A tyrosine near the end of an exposed β-strand marked this site on a thioesterase domain-containing protein from an unclassified Rhodobacter. The strand offered backbone hydrogen bonds, and a neighbouring helix added a largely hydrophobic surface. The starting design was a 71-residue minibinder. All structures and outcomes described here came from computation, and none was checked by experiment.

Target sequence: MAGIVYYANYLKFIERARSAFVRNLGIDQNDLRKRHGTIFAVRKVVADYLKPAIFEDQLTVVTSPQSVTSARLILNQDVMRRDMLLFRAEVTLVYLSPSGRPLRLPSAVLAAATVGAVKLAGTI

Starting binder: SNVVEIRRTVDDYEVEVEIDTERMVIVIRLRNLKNGDHLSIVLEFYRENPMTPEELEEEAEEIVRTFLRLQ

Predicted complex (target, then binder):
């Protein structure tokens, strides 16, 4: 166990990167929650754990759109140590009402299909 | 068998965990009992760093705790 970072830490790191990606689209999630009570929720994560990270590794999350529909935003999130791929996830996001019902994605999200990858550097 | 199945309720969530120790795969399903929202997590581990069944269970527990805290 010494020096090995738990798998859940990758999930926390990519969650921060997703927040940055959505903000980069011009979406203020806090404002949406306050005004409409709506949230973006993760519906599915399919991930490959390829190599372990070491405590205090300097890593980059590369987040890119894989597909965008009116109902779902699917992102690819790669965690890199320089050029080495450590972890790869396909993440499905949905937009939910206060009661938890699926809503049509905001129009700003539909533009995600044309944006490039967004990088977030950090320490795990 | 090579499959460990765990089902329990934590707070307002039904939690199902399946661990296939031969394929090195963890499947976690969370369902919010109040509104029916659900999440599926499928994790595949490469054999370069094999994990024991006990290590896989510990990882699954930490993942569940992480997602429930984020909710």

That tyrosine was the target's Y49. The binder's fourth strand paired with the target's strand from R43 to Y49, while its helix lay against target Y7, A8, L11 and K12. Each mutant carried one swap and was compared with the parent sequence, meaning the best design up to that point.

## N49R in the loop

N49R left the modelled interface about as good as before. The binder's asparagine had only grazed target L50 and P52, and the arginine found no lasting partner. Binder Y46 gained packing against target Y49, K51 and P52, but with no net benefit, so the parent sequence stayed.

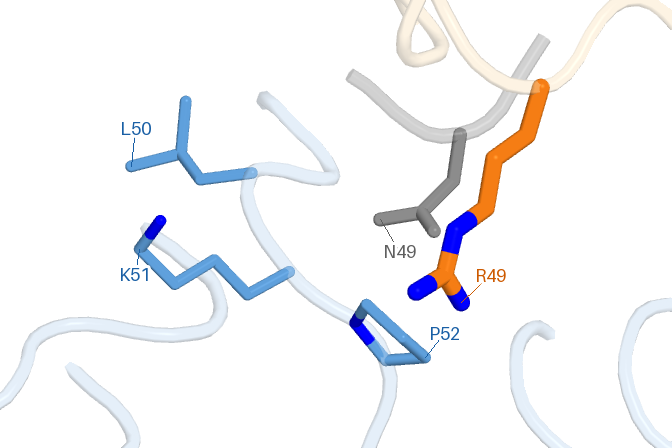
N49R near target L50, K51 and P52, with the old side chain in gray, the new one in orange and target residues in blue. The close-ups each come from a single predicted structure, whose polar contacts are dashed; the text goes by what most predictions agree on, which may be fewer bonds.

## F45G on the pairing strand

F45G was expected to be a weaker binder. The binder's phenylalanine had packed against target Y7 and Y49, bridging the helix and strand of the site, and the mutant could not be placed with confidence. Glycine removes the ring and makes a strand more flexible, and either effect might have been responsible. F45 was retained.

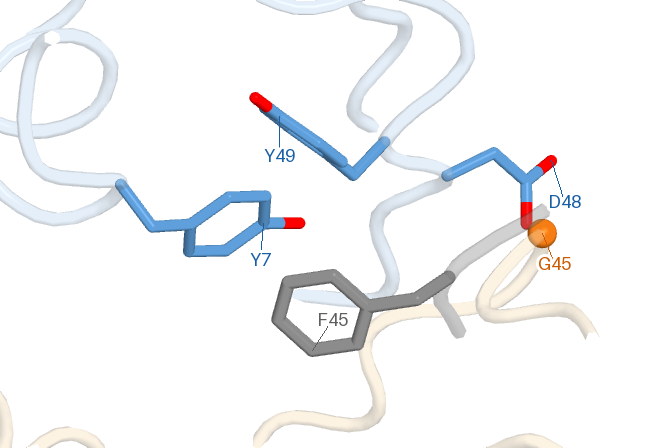
F45G laid onto the parent's pose, beside target Y7, D48 and Y49.

## V42I on the pairing strand

With V42I, predicted binding was essentially unchanged. Like the binder's valine, isoleucine made backbone hydrogen bonds with target V45 and A47 and packed against V46. Both residues are β-branched and suit a strand, and the extra carbon apparently added nothing. The swap was not kept.

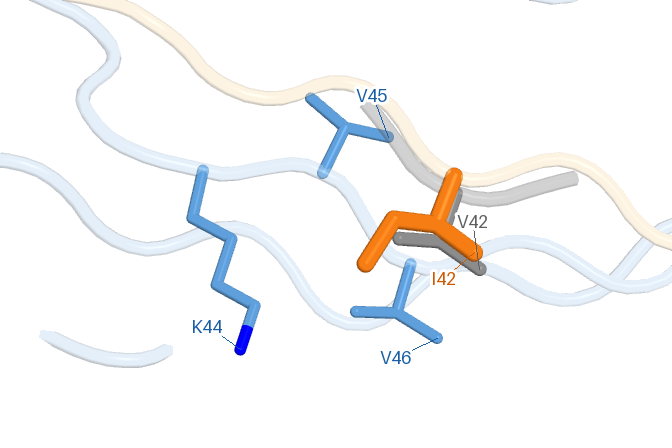
V42I beside target K44, V45 and V46.

## E58Q on the helix

The modelled interface held level with E58Q. Neither glutamate nor glutamine at this binder position touched the target consistently, which probably explained why removing the charge mattered so little. The parent sequence stood.

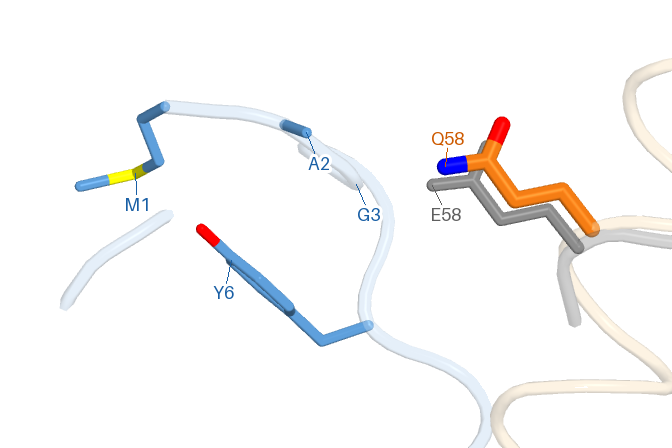
E58Q with target M1, A2, G3 and Y6.

## I63L on the helix

I63L was expected to bind about as well as the parent sequence. The binder's isoleucine had packed against target A8 and L11, whereas leucine reached only L11. This hydrophobic patch seemed to tolerate either shape, and I63 stayed.

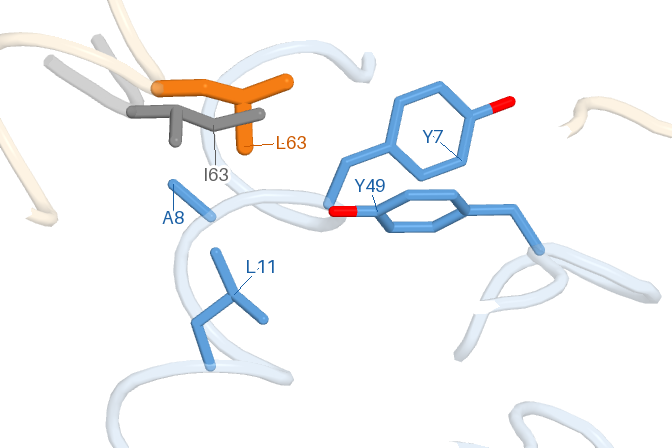
I63L facing target Y7, A8, L11 and Y49.

## E58S on the helix

E58S made no appreciable difference to the modelled interface. Serine, like the glutamate it replaced, had no steady partner on the target. Together with E58Q, this suggested that neither charge nor length counted for much at binder position 58. The swap was set aside.

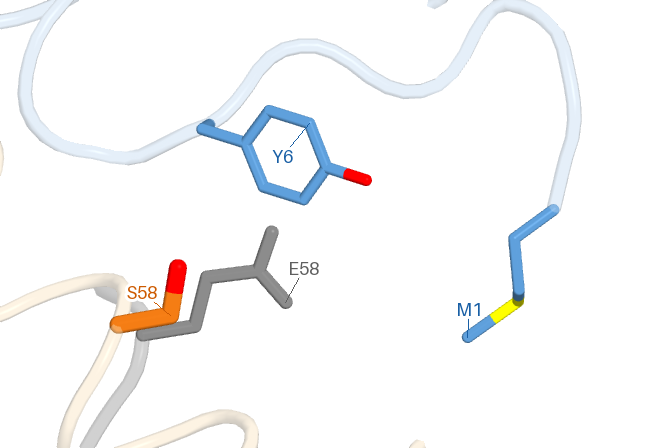
E58S with target M1 and Y6.

## F67L on the helix

Predicted binding stayed much the same with F67L. The binder's phenylalanine had rested on target L11, which the smaller leucine only brushed, and binder V42 lost its packing against target V46. The contacts did not explain why these losses cost so little. F67 remained.

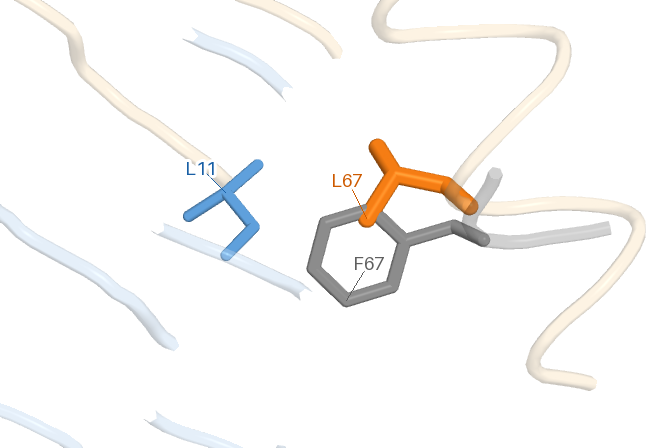
F67L opposite target L11.

## L43Y on the pairing strand

The modelled interface deteriorated with L43Y. The binder's leucine had made only glancing contact with target Y7 and A47, and the tyrosine mutant had no reliable bound arrangement. A rigid ring with a polar tip may not have fitted the space between binder and target. Leucine was kept.

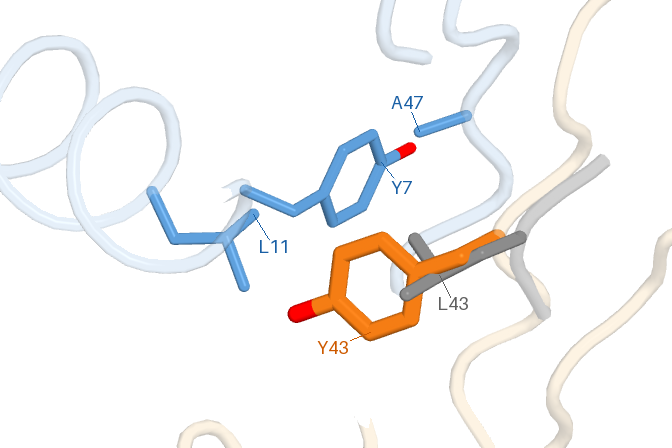
L43Y laid onto the parent's pose, near target Y7, L11 and A47.

## E62F on the helix

E62F was expected to be a weaker binder than the parent sequence. The binder's glutamate had just skimmed target A8, and with phenylalanine the position of the binder became uncertain. The bulky, nonpolar ring might have crowded the approach to the target's helix, though no dependable structure showed this. The mutant was dropped.

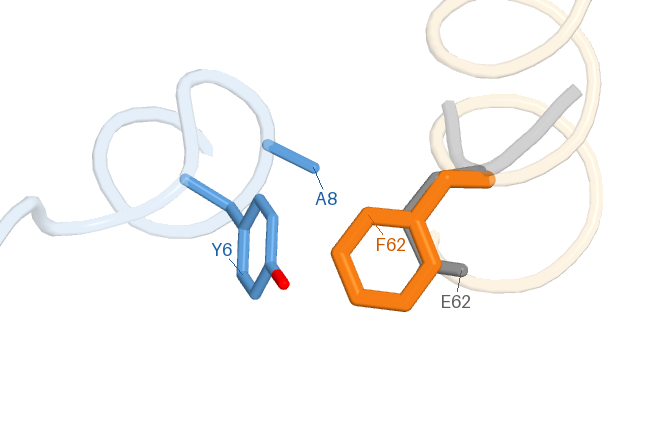
E62F near target Y6 and A8.

## L39F on the pairing strand

L39F neither improved nor worsened the modelled interface to any clear degree. The binder's leucine had packed against target V42, R43 and K44, while phenylalanine kept only V42. Binder D37 lost its salt bridge to target R43, and binder Y46 gained packing on target Y49. These changes may have offset each other, and the parent sequence stayed.

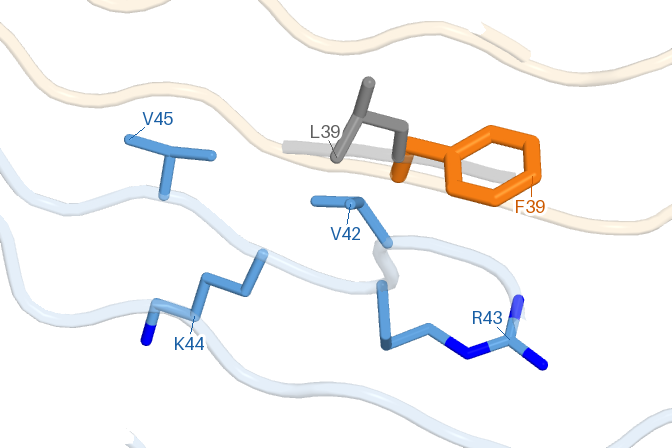
L39F beside target V42, R43, K44 and V45.

## E62N on the helix

For E62N, the predicted strength of binding hardly moved. Asparagine lightly touched target Y6 as well as A8, which the glutamate had also grazed. Set beside E62F, this suggested that the binder position accepted polar side chains, charged or neutral, more readily than an aromatic ring. E62 was retained.

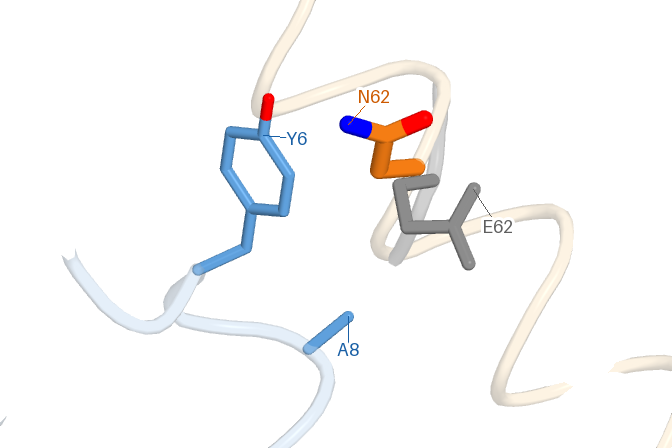
E62N near target Y6 and A8.

## E48D in the loop

E48D was expected to be neither a stronger nor a weaker binder. The binder's glutamate had formed a salt bridge with target K51, and the shorter aspartate made no steady contact. Exposed ion pairs compete with water, which may be why this one was dispensable. The swap was not adopted.

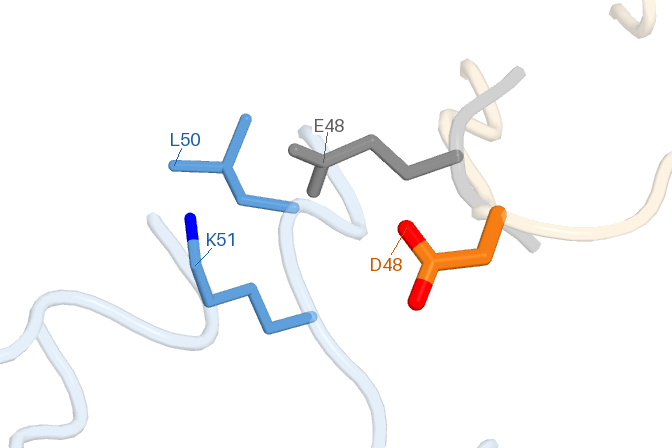
E48D near target L50 and K51.

## L39A on the pairing strand

With L39A, the modelled interface improved greatly. Alanine packed only against target R43, giving up the leucine's contacts with V42 and K44. Elsewhere, binder M51 gained packing on target Y6 and binder F67 on target V42, while binder I63 lost touch with target L11. Removing hydrophobic bulk may have let the binder settle more favorably, with F67 reaching the valine that leucine had covered. This mutant became the parent sequence.

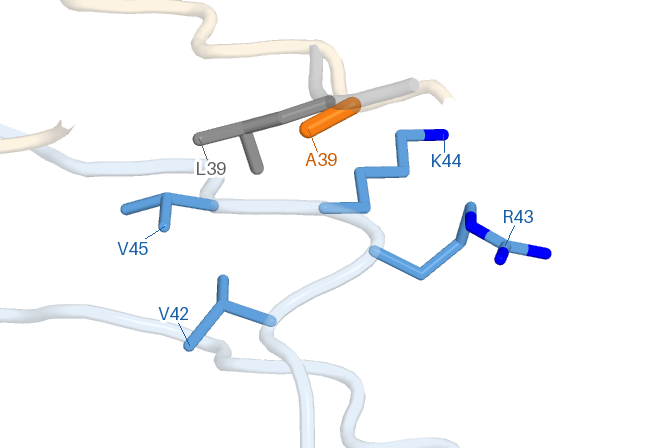
L39A beside target V42, R43, K44 and V45.

## E44K on the pairing strand

E44K, made on top of L39A, was expected to be a stronger binder. The binder's glutamate had sat close to target D48, a like charge. Lysine ended that mismatch and preserved the backbone pairing with target A47 and Y49, although a backbone hydrogen bond to target Y7 disappeared. Binder Y46 gained packing and a hydrogen bond with target D48, while contacts from binder M51 to target Y6 and binder E59 to the backbone of target A8 were lost.

Relief of repulsion was the likeliest reason for the gain, since the lysine formed no salt bridge of its own. L39A/E44K became the parent sequence.

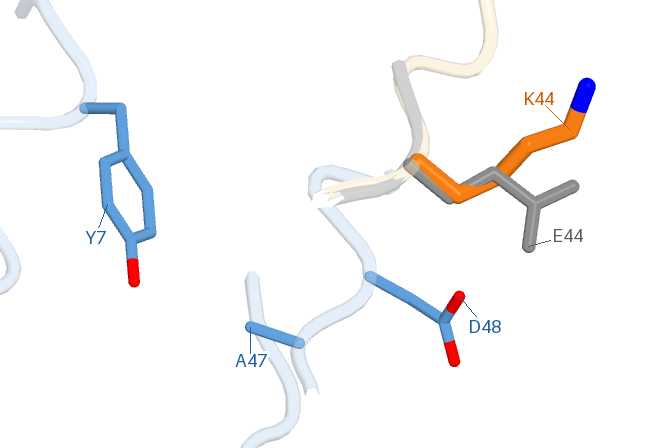
E44K near target Y7, A47 and D48.

## A39E on the pairing strand

The modelled interface deteriorated sharply with A39E. Glutamate packed against target R43 as alanine had, but made no salt bridge with it, and binder H38 lost its packing on that arginine. A carboxylate partly shielded from water without a partner could have been costly, though the contacts alone did not account for so large a drop. The swap was discarded.

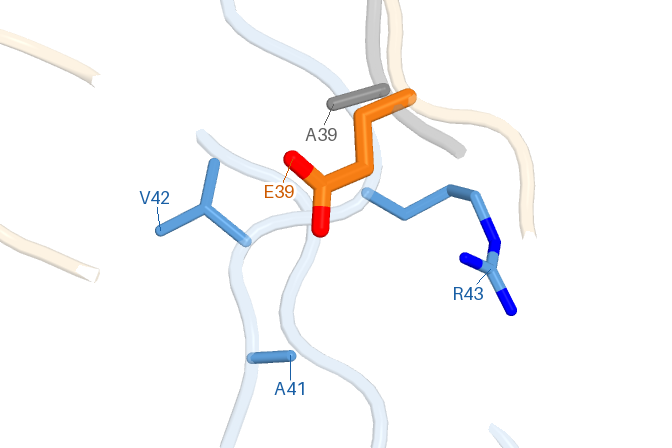
A39E beside target A41, V42 and R43.

## A39Q on the pairing strand

A39Q was expected to be a stronger binder than its alanine parent. In place of packing against target R43, glutamine hydrogen-bonded to the backbone of target V42. Farther along, binder Y46 gained packing on target Y49, and binder N49 packed on target Y7 and hydrogen-bonded to the backbone of target Y49.

Glutamine is nearly the same shape as glutamate, but its neutral amide can donate a hydrogen bond to a backbone carbonyl, which plausibly explained their opposite outcomes. Small size was evidently not the only way to suit this position. The swap was carried forward alongside E44K.

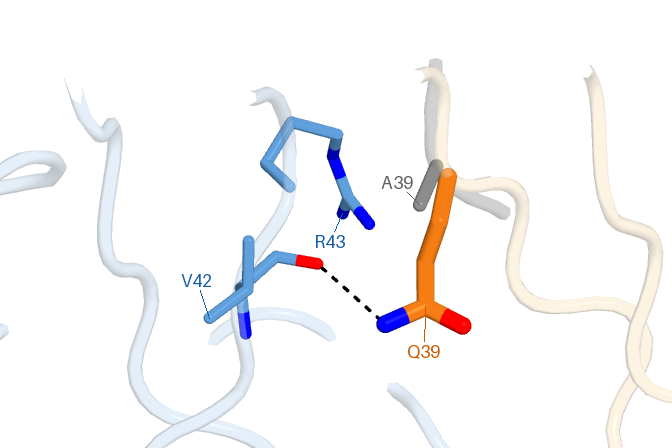
A39Q beside target V42 and R43.

## S40E on the pairing strand

S40E left predicted binding about where it was. Glutamate kept the serine's backbone hydrogen bonds with target R43 and V45 and added packing and a salt bridge with target K44, while binder N49 lost its packing on target K51. As with E48D, a surface ion pair seemed to count for little. The parent sequence stayed.

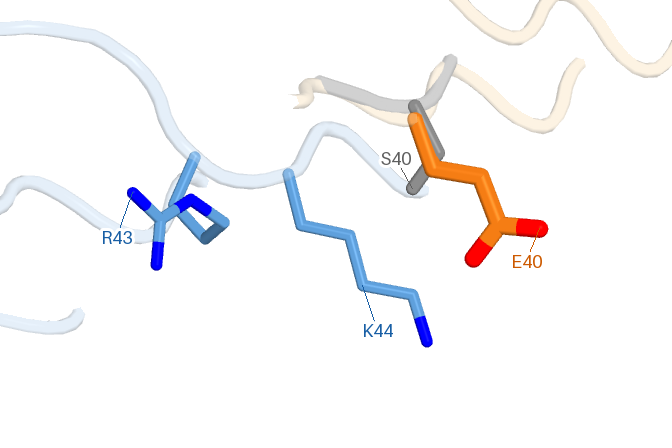
S40E near target R43 and K44.

## What the target wanted

The best design overall was L39Q/E44K, which was expected to be a much stronger binder than the starting design and had a confidently modelled interface.

Final binder: SNVVEIRRTVDDYEVEVEIDTERMVIVIRLRNLKNGDHQSIVLKFYRENPMTPEELEEEAEEIVRTFLRLQ

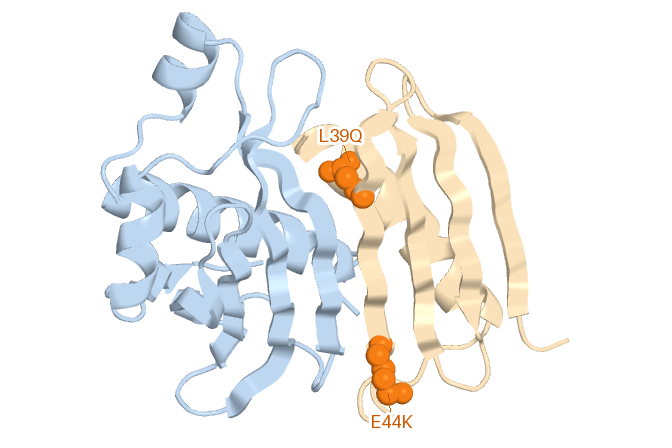
The final complex, with the target in pale blue, the binder in pale orange and the side chains changed from the start as orange spheres.

The predictions favored an interface built on strand pairing, with binder positions 40, 42, 44 and 46 hydrogen-bonded to the target's backbone from R43 to Y49. Beside that strand, they favored keeping the aromatic F45 against target Y7 and Y49, and leucine over tyrosine at binder position 43. Binder I63 and F67 supplied hydrophobic packing, and leucine was tolerated at either position in the starting design.

The gains came at binder positions 39 and 44. Position 39 did best with glutamine, a neutral donor able to reach the backbone of target V42, and next best with alanine, ahead of the large hydrophobic residues. Position 44, next to target D48, did better with lysine than with an acid.

The predictions argued against glutamate at binder positions 39 and 44, glycine at 45, tyrosine at 43 and phenylalanine at 62. They were largely indifferent to the polar swaps tried at binder position 58 and to salt bridges with target K44 and K51.